Side-chain edits to an antibody Fv against a cyclophilin TM1367-like protein

A binder at this site must cover exposed nonpolar side chains while accommodating the charged groups and loop backbone that lie among them. The target is a cyclophilin TM1367-like domain-containing protein from unclassified Euryarchaeota, and the binder is an antibody Fv. All structures and outcomes here are model predictions, untested by experiment.

Target sequence: MRSEEMAHVRISFRDGPQVTVEIRDEKTASVRALVDKLPFKSKAQTWGDEVYFSVPFHAPREQDSRMEMEVGEVAFWPDGDAIALFFGPTPISEGLAPMAFSPCNILGRVVGNPAVLKQVKPGTPLEVTRA

Starting design: VH: EVQLQQSGAELVKPGASVKLSCTASGFTISRSLLHWVKQRPEQGLEWIGRIYVPISDTKYDPKFQGKATITADTSSNTAYLQLSSLTSEDTAVYYCARFGASNYWGQGTTLTVSS VL: DIVLTQSQKFMSTSVGDRVSVTCKASQNEKSVIAWYQQKPGQSPKALIYSTDWRLSGVPDRFTGSGSGTDFTLTISNVQSEDLAEYFCQQLSPDFSTFGGGTKLEIK

The two are predicted to dock like this:
Amino acid sequence: MRSEEMAHVRISFRDGPQVTVEIRDEKTASVRALVDKLPFKSKAQTWGDEVYFSVPFHAPREQDSRMEMEVGEVAFWPDGDAIALFFGPTPISEGLAPMAFSPCNILGRVVGNPAVLKQVKPGTPLEVTRA
Amino acid sequence: EVQLQQSGAELVKPGASVKLSCTASGFTISRSLLHWVKQRPEQGLEWIGRIYVPISDTKYDPKFQGKATITADTSSNTAYLQLSSLTSEDTAVYYCARFGASNYWGQGTTLTVSS
Amino acid sequence: DIVLTQSQKFMSTSVGDRVSVTCKASQNEKSVIAWYQQKPGQSPKALIYSTDWRLSGVPDRFTGSGSGTDFTLTISNVQSEDLAEYFCQQLSPDFSTFGGGTKLEIK
């Protein structure tokens, strides 16, 4: 019985934080694509108060996709085939709330304090695993 | 309510430099990306470059490397485009812009380079 | 780098018609495709962002579509005020380029 394992994902940054993501309950195309490809490695990029990284899957834009995000949200970015973790304003935010570059599919939320993501530097190797 | 107000038309001689301005209202450029675009008569739009203001990070199309310099002054909420060693090929309308779902363009500044 | 090609420089149509403006990217890049309208004497105005996301205030007769390297702006029920030049744009955080434009004339 492994159903509880699919509710959480771990993102481990080399020489940096280890972040747990609580995956949304809905089995959207993005959630299923993520789970099917675990585990995998990538490299971090930053964009304002956003950390993102390429993923080995694609999913189409979903009906509840949006650009306006909340601090702590984790999303899949169809235009860039990437996962993004939002922890504050991005370069196109109009205020203090995160704004995605283009519509993203919601995957879940960071467990705990997403501000630890401020430590992540561009190019940092990372691994995404089942938690 | 968001506006990008650009400086007025310029008439300059070949070989000179010019500095065009773009002042934002309704948002602060201190957290923003701002772009510059060139449009010559009967020609398309050419992306010049952009600045990410919080860290003064600039990127340019290779065609404008060495020609254009993009800067910003957060205290006046104003971005600038400096063009050097002007030639007749620099005669154009220049736009500042914010791209994305919140997409805004300035009214354009006409630059004429003439002897 | 990506080159955007709008193969039709000029198009002519009539009020009530349906017209499609095409844009072909030289390669499939992870980036945003946007569409702009520029009326004579005015600044460009964004219509579509991220392939098919119609921006606020844009009439629903404007529709974006495409995938891979092939993108289309469709104008259904063309109106006289749609007389303009239409540009596609590729946009990433660090770079952008525009198509050469398509001038739409209304007979």

Numbering is sequential along each chain. Binder residues carry the prefix VH or VL, and unprefixed residues belong to the target. Each candidate is made from the current lead, initially the starting design, and compared with it.

(1) VL Lys30Phe replaces a CDR-L1 lysine that rests against Gly80. The modelled interface is essentially unchanged, and the edit is not kept. The ring reaches Trp77 as well as Gly80, and VH Arg31 and VL Tyr49 gain packing, but these additions bring no net benefit.

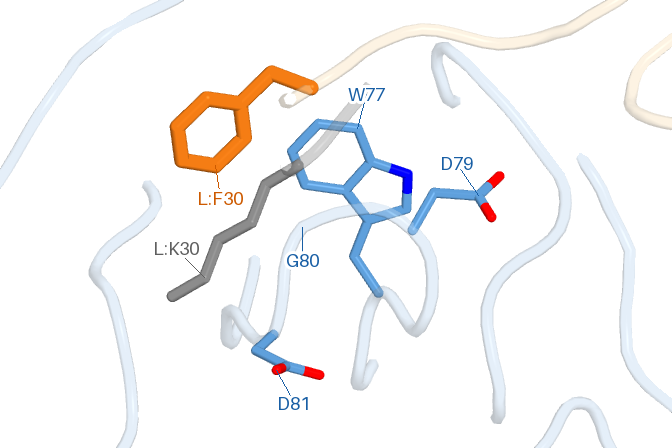
VL Lys30Phe near Trp77 and Gly80, with the old side chain gray, the new one orange and target residues blue. Throughout, dashed lines are the polar contacts of just the one model drawn; the text goes by what most predictions agree on, which may be fewer bonds.

(2) VL Asp52Tyr exchanges the CDR-L2 aspartate that forms a salt bridge with Arg61. The modelled interface deteriorates sharply, so aspartate stays. The tyrosine cannot be placed reliably, and loss of the charge pair is the likely cost.

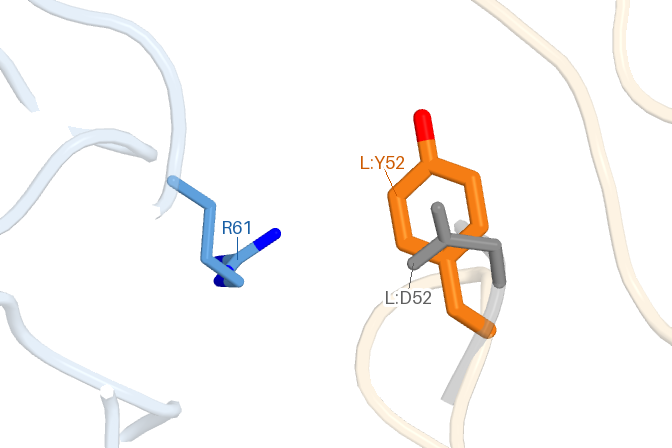
VL Asp52Tyr beside target Arg61.

(3) In CDR-H3, VH Tyr104Glu alters a residue that only grazes Glu94. The modelled interface holds level, and the current lead stands. The glutamate finds no stable partner, while VH Arg98 trades hydrogen bonds to the Ile92 and Ser93 backbone for a salt bridge with Glu94, perhaps an even exchange.

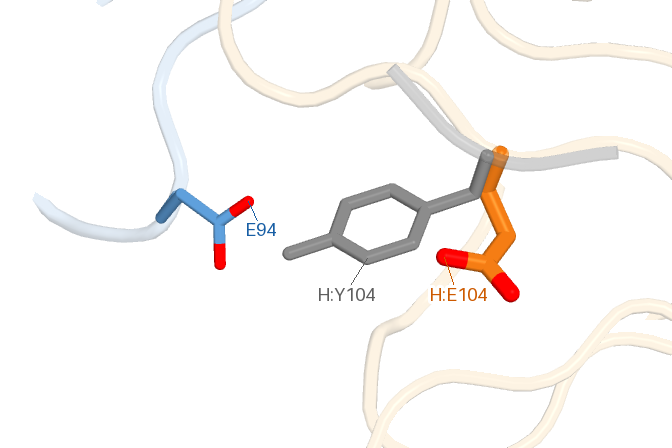
VH Tyr104Glu beside target Glu94.

(4) VL Val32Ile enlarges a CDR-L1 side chain lying against Asp79 and Phe101. The modelled interface improves, and this candidate becomes the current lead. Isoleucine keeps both partners, although VL Lys30 loses its packing against Gly80. The extra carbon may fill space better, but the contacts alone do not explain the gain.

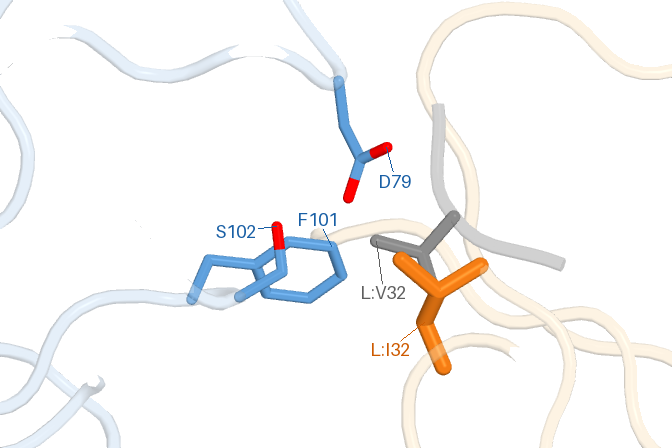
VL Val32Ile with target Asp79, Phe101 and Ser102.

(5) VL Asp52Glu lengthens the acid paired with Arg61 by one methylene. A large deterioration of the modelled interface follows, and the edit is dropped. Glutamate still forms the salt bridge, so charge alone is insufficient. The shorter, less flexible aspartate may hold the pair in a better geometry.

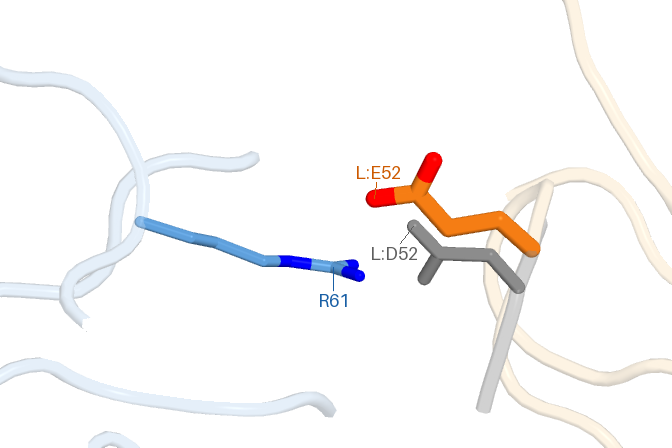
VL Asp52Glu beside target Arg61.

(6) VH Tyr104Arg replaces a tyrosine that, in the current lead, lies against Glu94 and hydrogen-bonds to it. The modelled interface improves, and the edit is carried forward. Arginine forms a salt bridge with Glu94, which probably explains its advantage, since neither tyrosine nor glutamate offers a complementary charge.

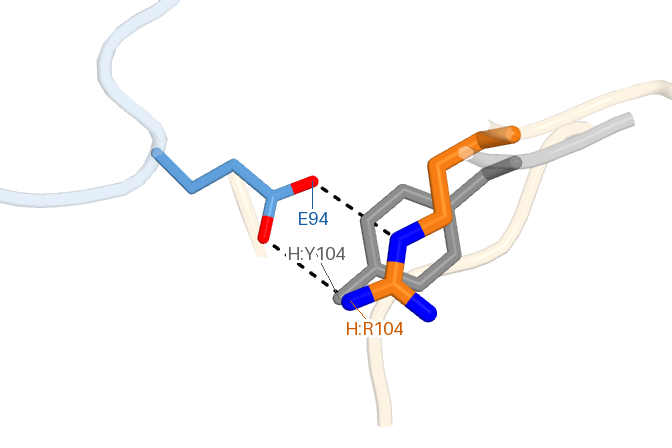
VH Tyr104Arg beside target Glu94.

(7) VL Tyr49Trp changes a framework residue that contacts Met67 and Ser102 and hydrogen-bonds to the Phe101 backbone. This candidate improves the modelled interface and takes over as the current lead. Tryptophan preserves those interactions and adds packing against Phe101. Its broader ring likely covers more nonpolar surface while still supplying a hydrogen-bond donor.

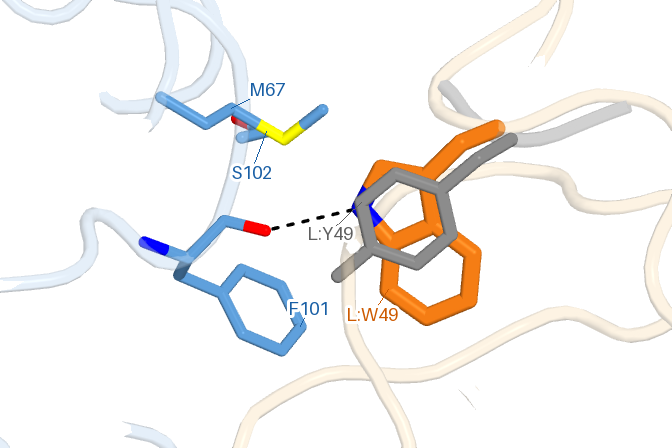
VL Tyr49Trp with target Met67, Phe101 and Ser102.

(8) VH Ser32Tyr puts a ring where a CDR-H1 serine brushes Pro91. The modelled interface deteriorates markedly, and serine is retained. Tyrosine contacts Pro91 and Ser93 and hydrogen-bonds to the Gly95 backbone, but packing is lost between VH Phe27 and Glu94 and between VH Arg98 and Ile92. The added bulk may disturb how neighbouring residues fit this loop.

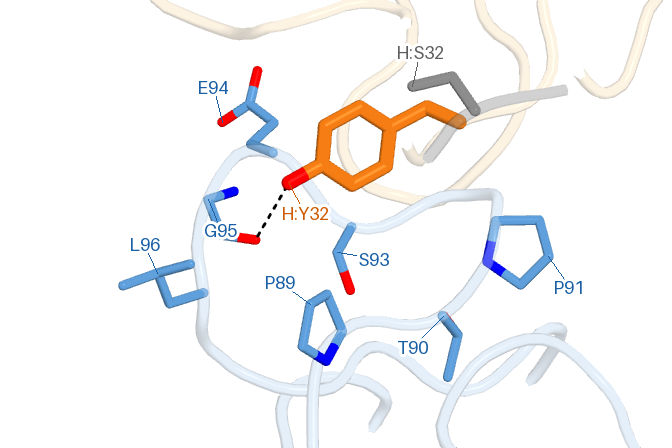
VH Ser32Tyr with the target segment from Pro89 to Leu96.

(9) VH Tyr52Phe removes the hydroxyl from a CDR-H2 ring seated on Pro91. The modelled interface is comparable, and the edit is not adopted. Phenylalanine keeps the contact, suggesting that the hydroxyl is dispensable. VH Arg98 shifts a hydrogen bond from the backbone of Ile92 to that of Pro91 and gains a salt bridge with Glu94.

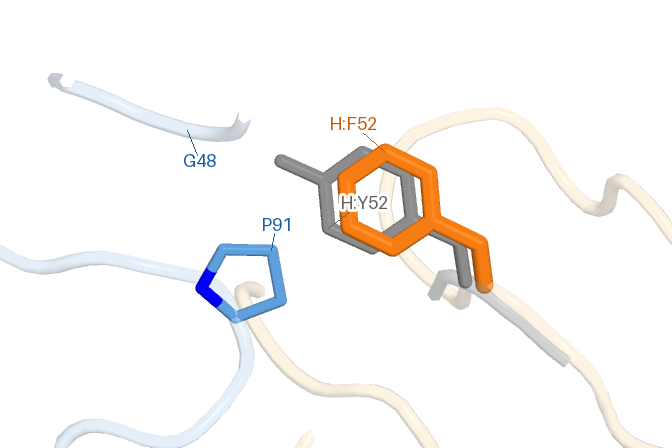
VH Tyr52Phe with target Gly48 and Pro91.

(10) VH Phe27Leu substitutes an aliphatic side chain for a CDR-H1 ring that leans on Glu94. With no clear change in the modelled interface, phenylalanine stays. Leucine scarcely reaches Glu94, and VH Arg31 loses contact with Pro89, so both interactions appear to contribute little.

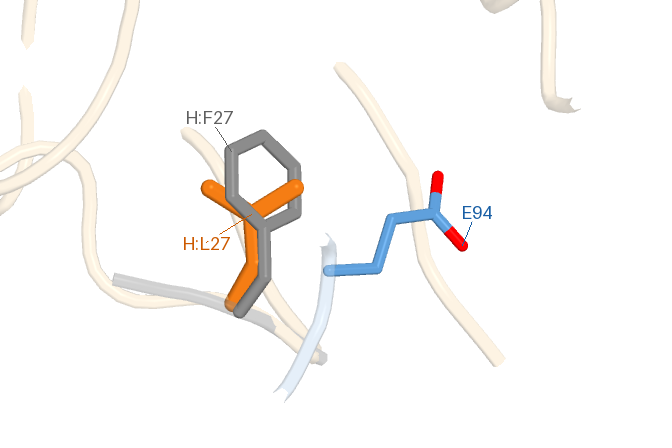
VH Phe27Leu beside target Glu94.

(11) VL Leu91Phe replaces a CDR-L3 leucine in contact with Phe101. The modelled interface deteriorates severely, and the candidate is set aside. The new ring still meets Phe101, but VL Trp49 loses its packing there, as do VH Leu33 at Trp47 and VH Phe27 at Glu94. Crowding that spreads across both chains is a plausible cause.

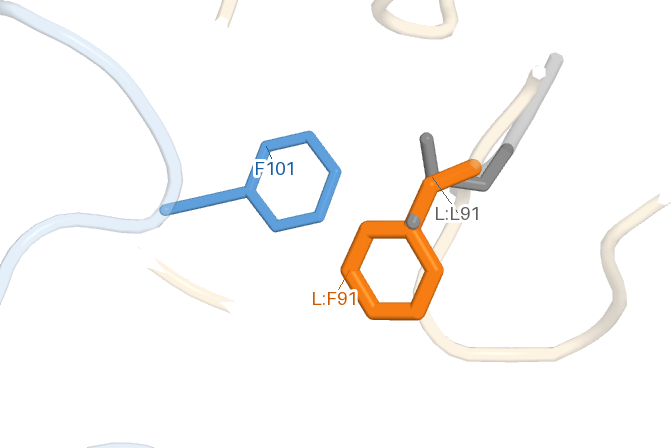
VL Leu91Phe beside target Phe101.

(12) VL Ile32Arg introduces a positive charge where isoleucine touches Asp79 and Phe101. The modelled interface deteriorates, leaving the current lead in place. Arginine lies against Asp79 without forming a salt bridge and loses Phe101. Together with the valine comparison, this suggests that the position rewards nonpolar fit.

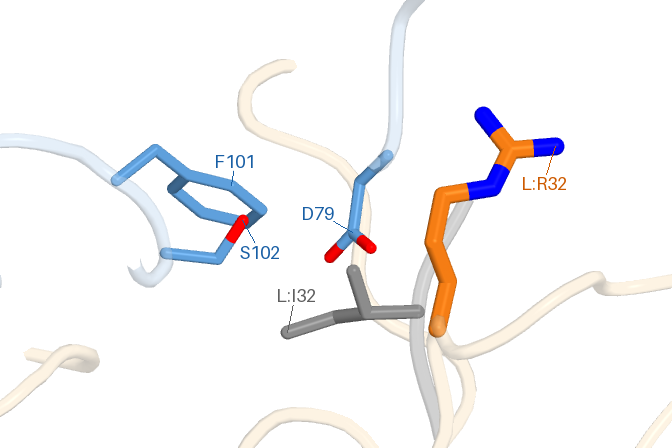
VL Ile32Arg with target Asp79, Phe101 and Ser102.

(13) VL Trp53Arg exchanges a CDR-L2 ring that spans Arg61, Ser65, Met67 and Pro103. Here the modelled interface deteriorates greatly, and tryptophan is kept. Arginine retains Pro103 and hydrogen-bonds to Ser65, but gives up Met67 and brings positive charge close to Arg61. VH Phe27 and VH Arg98 also lose packing. Repulsion and reduced nonpolar coverage probably both contribute.

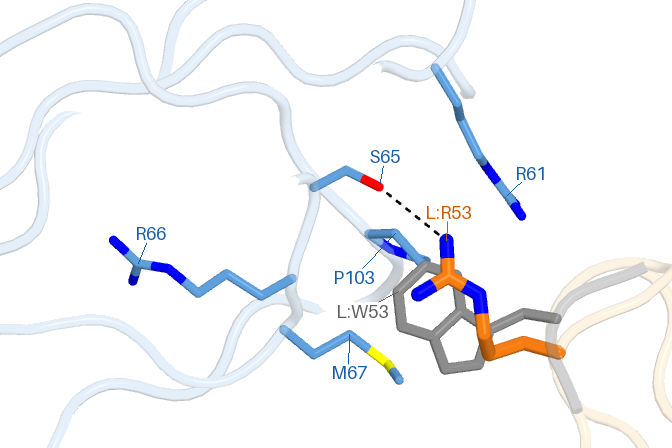
VL Trp53Arg with target Arg61, Ser65, Met67 and Pro103.

(14) VL Ser92Asn alters a CDR-L3 residue in marginal contact with Phe101. The modelled interface stays about the same, and the edit is not retained. Asparagine is equally peripheral, which likely explains the lack of effect.

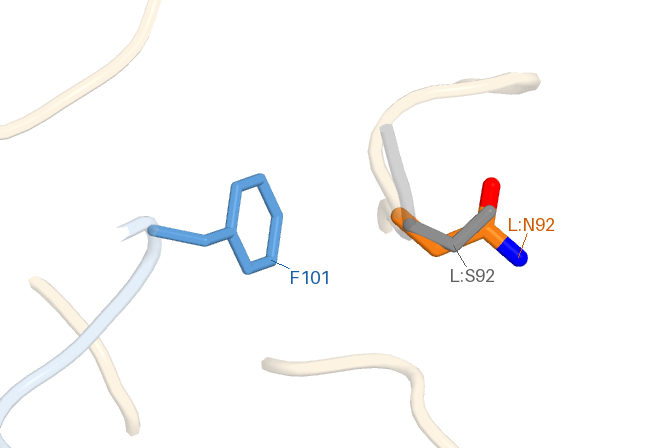
VL Ser92Asn beside target Phe101.

The best design is candidate 7, which combines VL Val32Ile, VH Tyr104Arg and VL Tyr49Trp. Its modelled interface improves greatly on the starting one and is predicted with confidence.

Final design: VH: EVQLQQSGAELVKPGASVKLSCTASGFTISRSLLHWVKQRPEQGLEWIGRIYVPISDTKYDPKFQGKATITADTSSNTAYLQLSSLTSEDTAVYYCARFGASNRWGQGTTLTVSS VL: DIVLTQSQKFMSTSVGDRVSVTCKASQNEKSIIAWYQQKPGQSPKALIWSTDWRLSGVPDRFTGSGSGTDFTLTISNVQSEDLAEYFCQQLSPDFSTFGGGTKLEIK

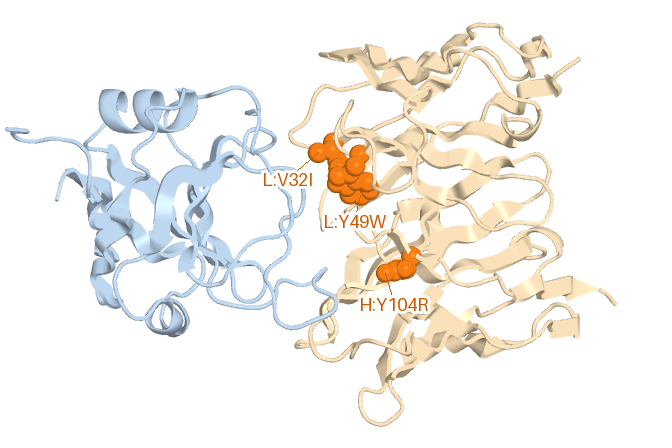
The final complex, with the target pale blue, the binder pale orange and the side chains that differ from the start as orange spheres.

The predictions favor closely fitted nonpolar coverage around Met67, Phe101 and Pro103. This comes from tryptophans at VL 49 and VL 53, isoleucine at VL 32 and leucine at VL 91. They also favor complementary charges at the flanks, with arginine at VH 104 for Glu94 and specifically aspartate at VL 52 for Arg61. VH Leu33 and VH Arg98 hydrogen-bond to the target backbone from Pro91 to Ser93, although no candidate tests their importance.

The edits tried at VL 30, VL 92, VH 27 and VH 52 make little predicted difference. The models argue against aromatic bulk at VH 32 and VL 91, arginine at VL 32 and VL 53, and a longer acid or a ring at VL 52. Overall, they favor side chains that match the local chemistry while preserving the surrounding fit, since a new contact alone does not ensure an improvement.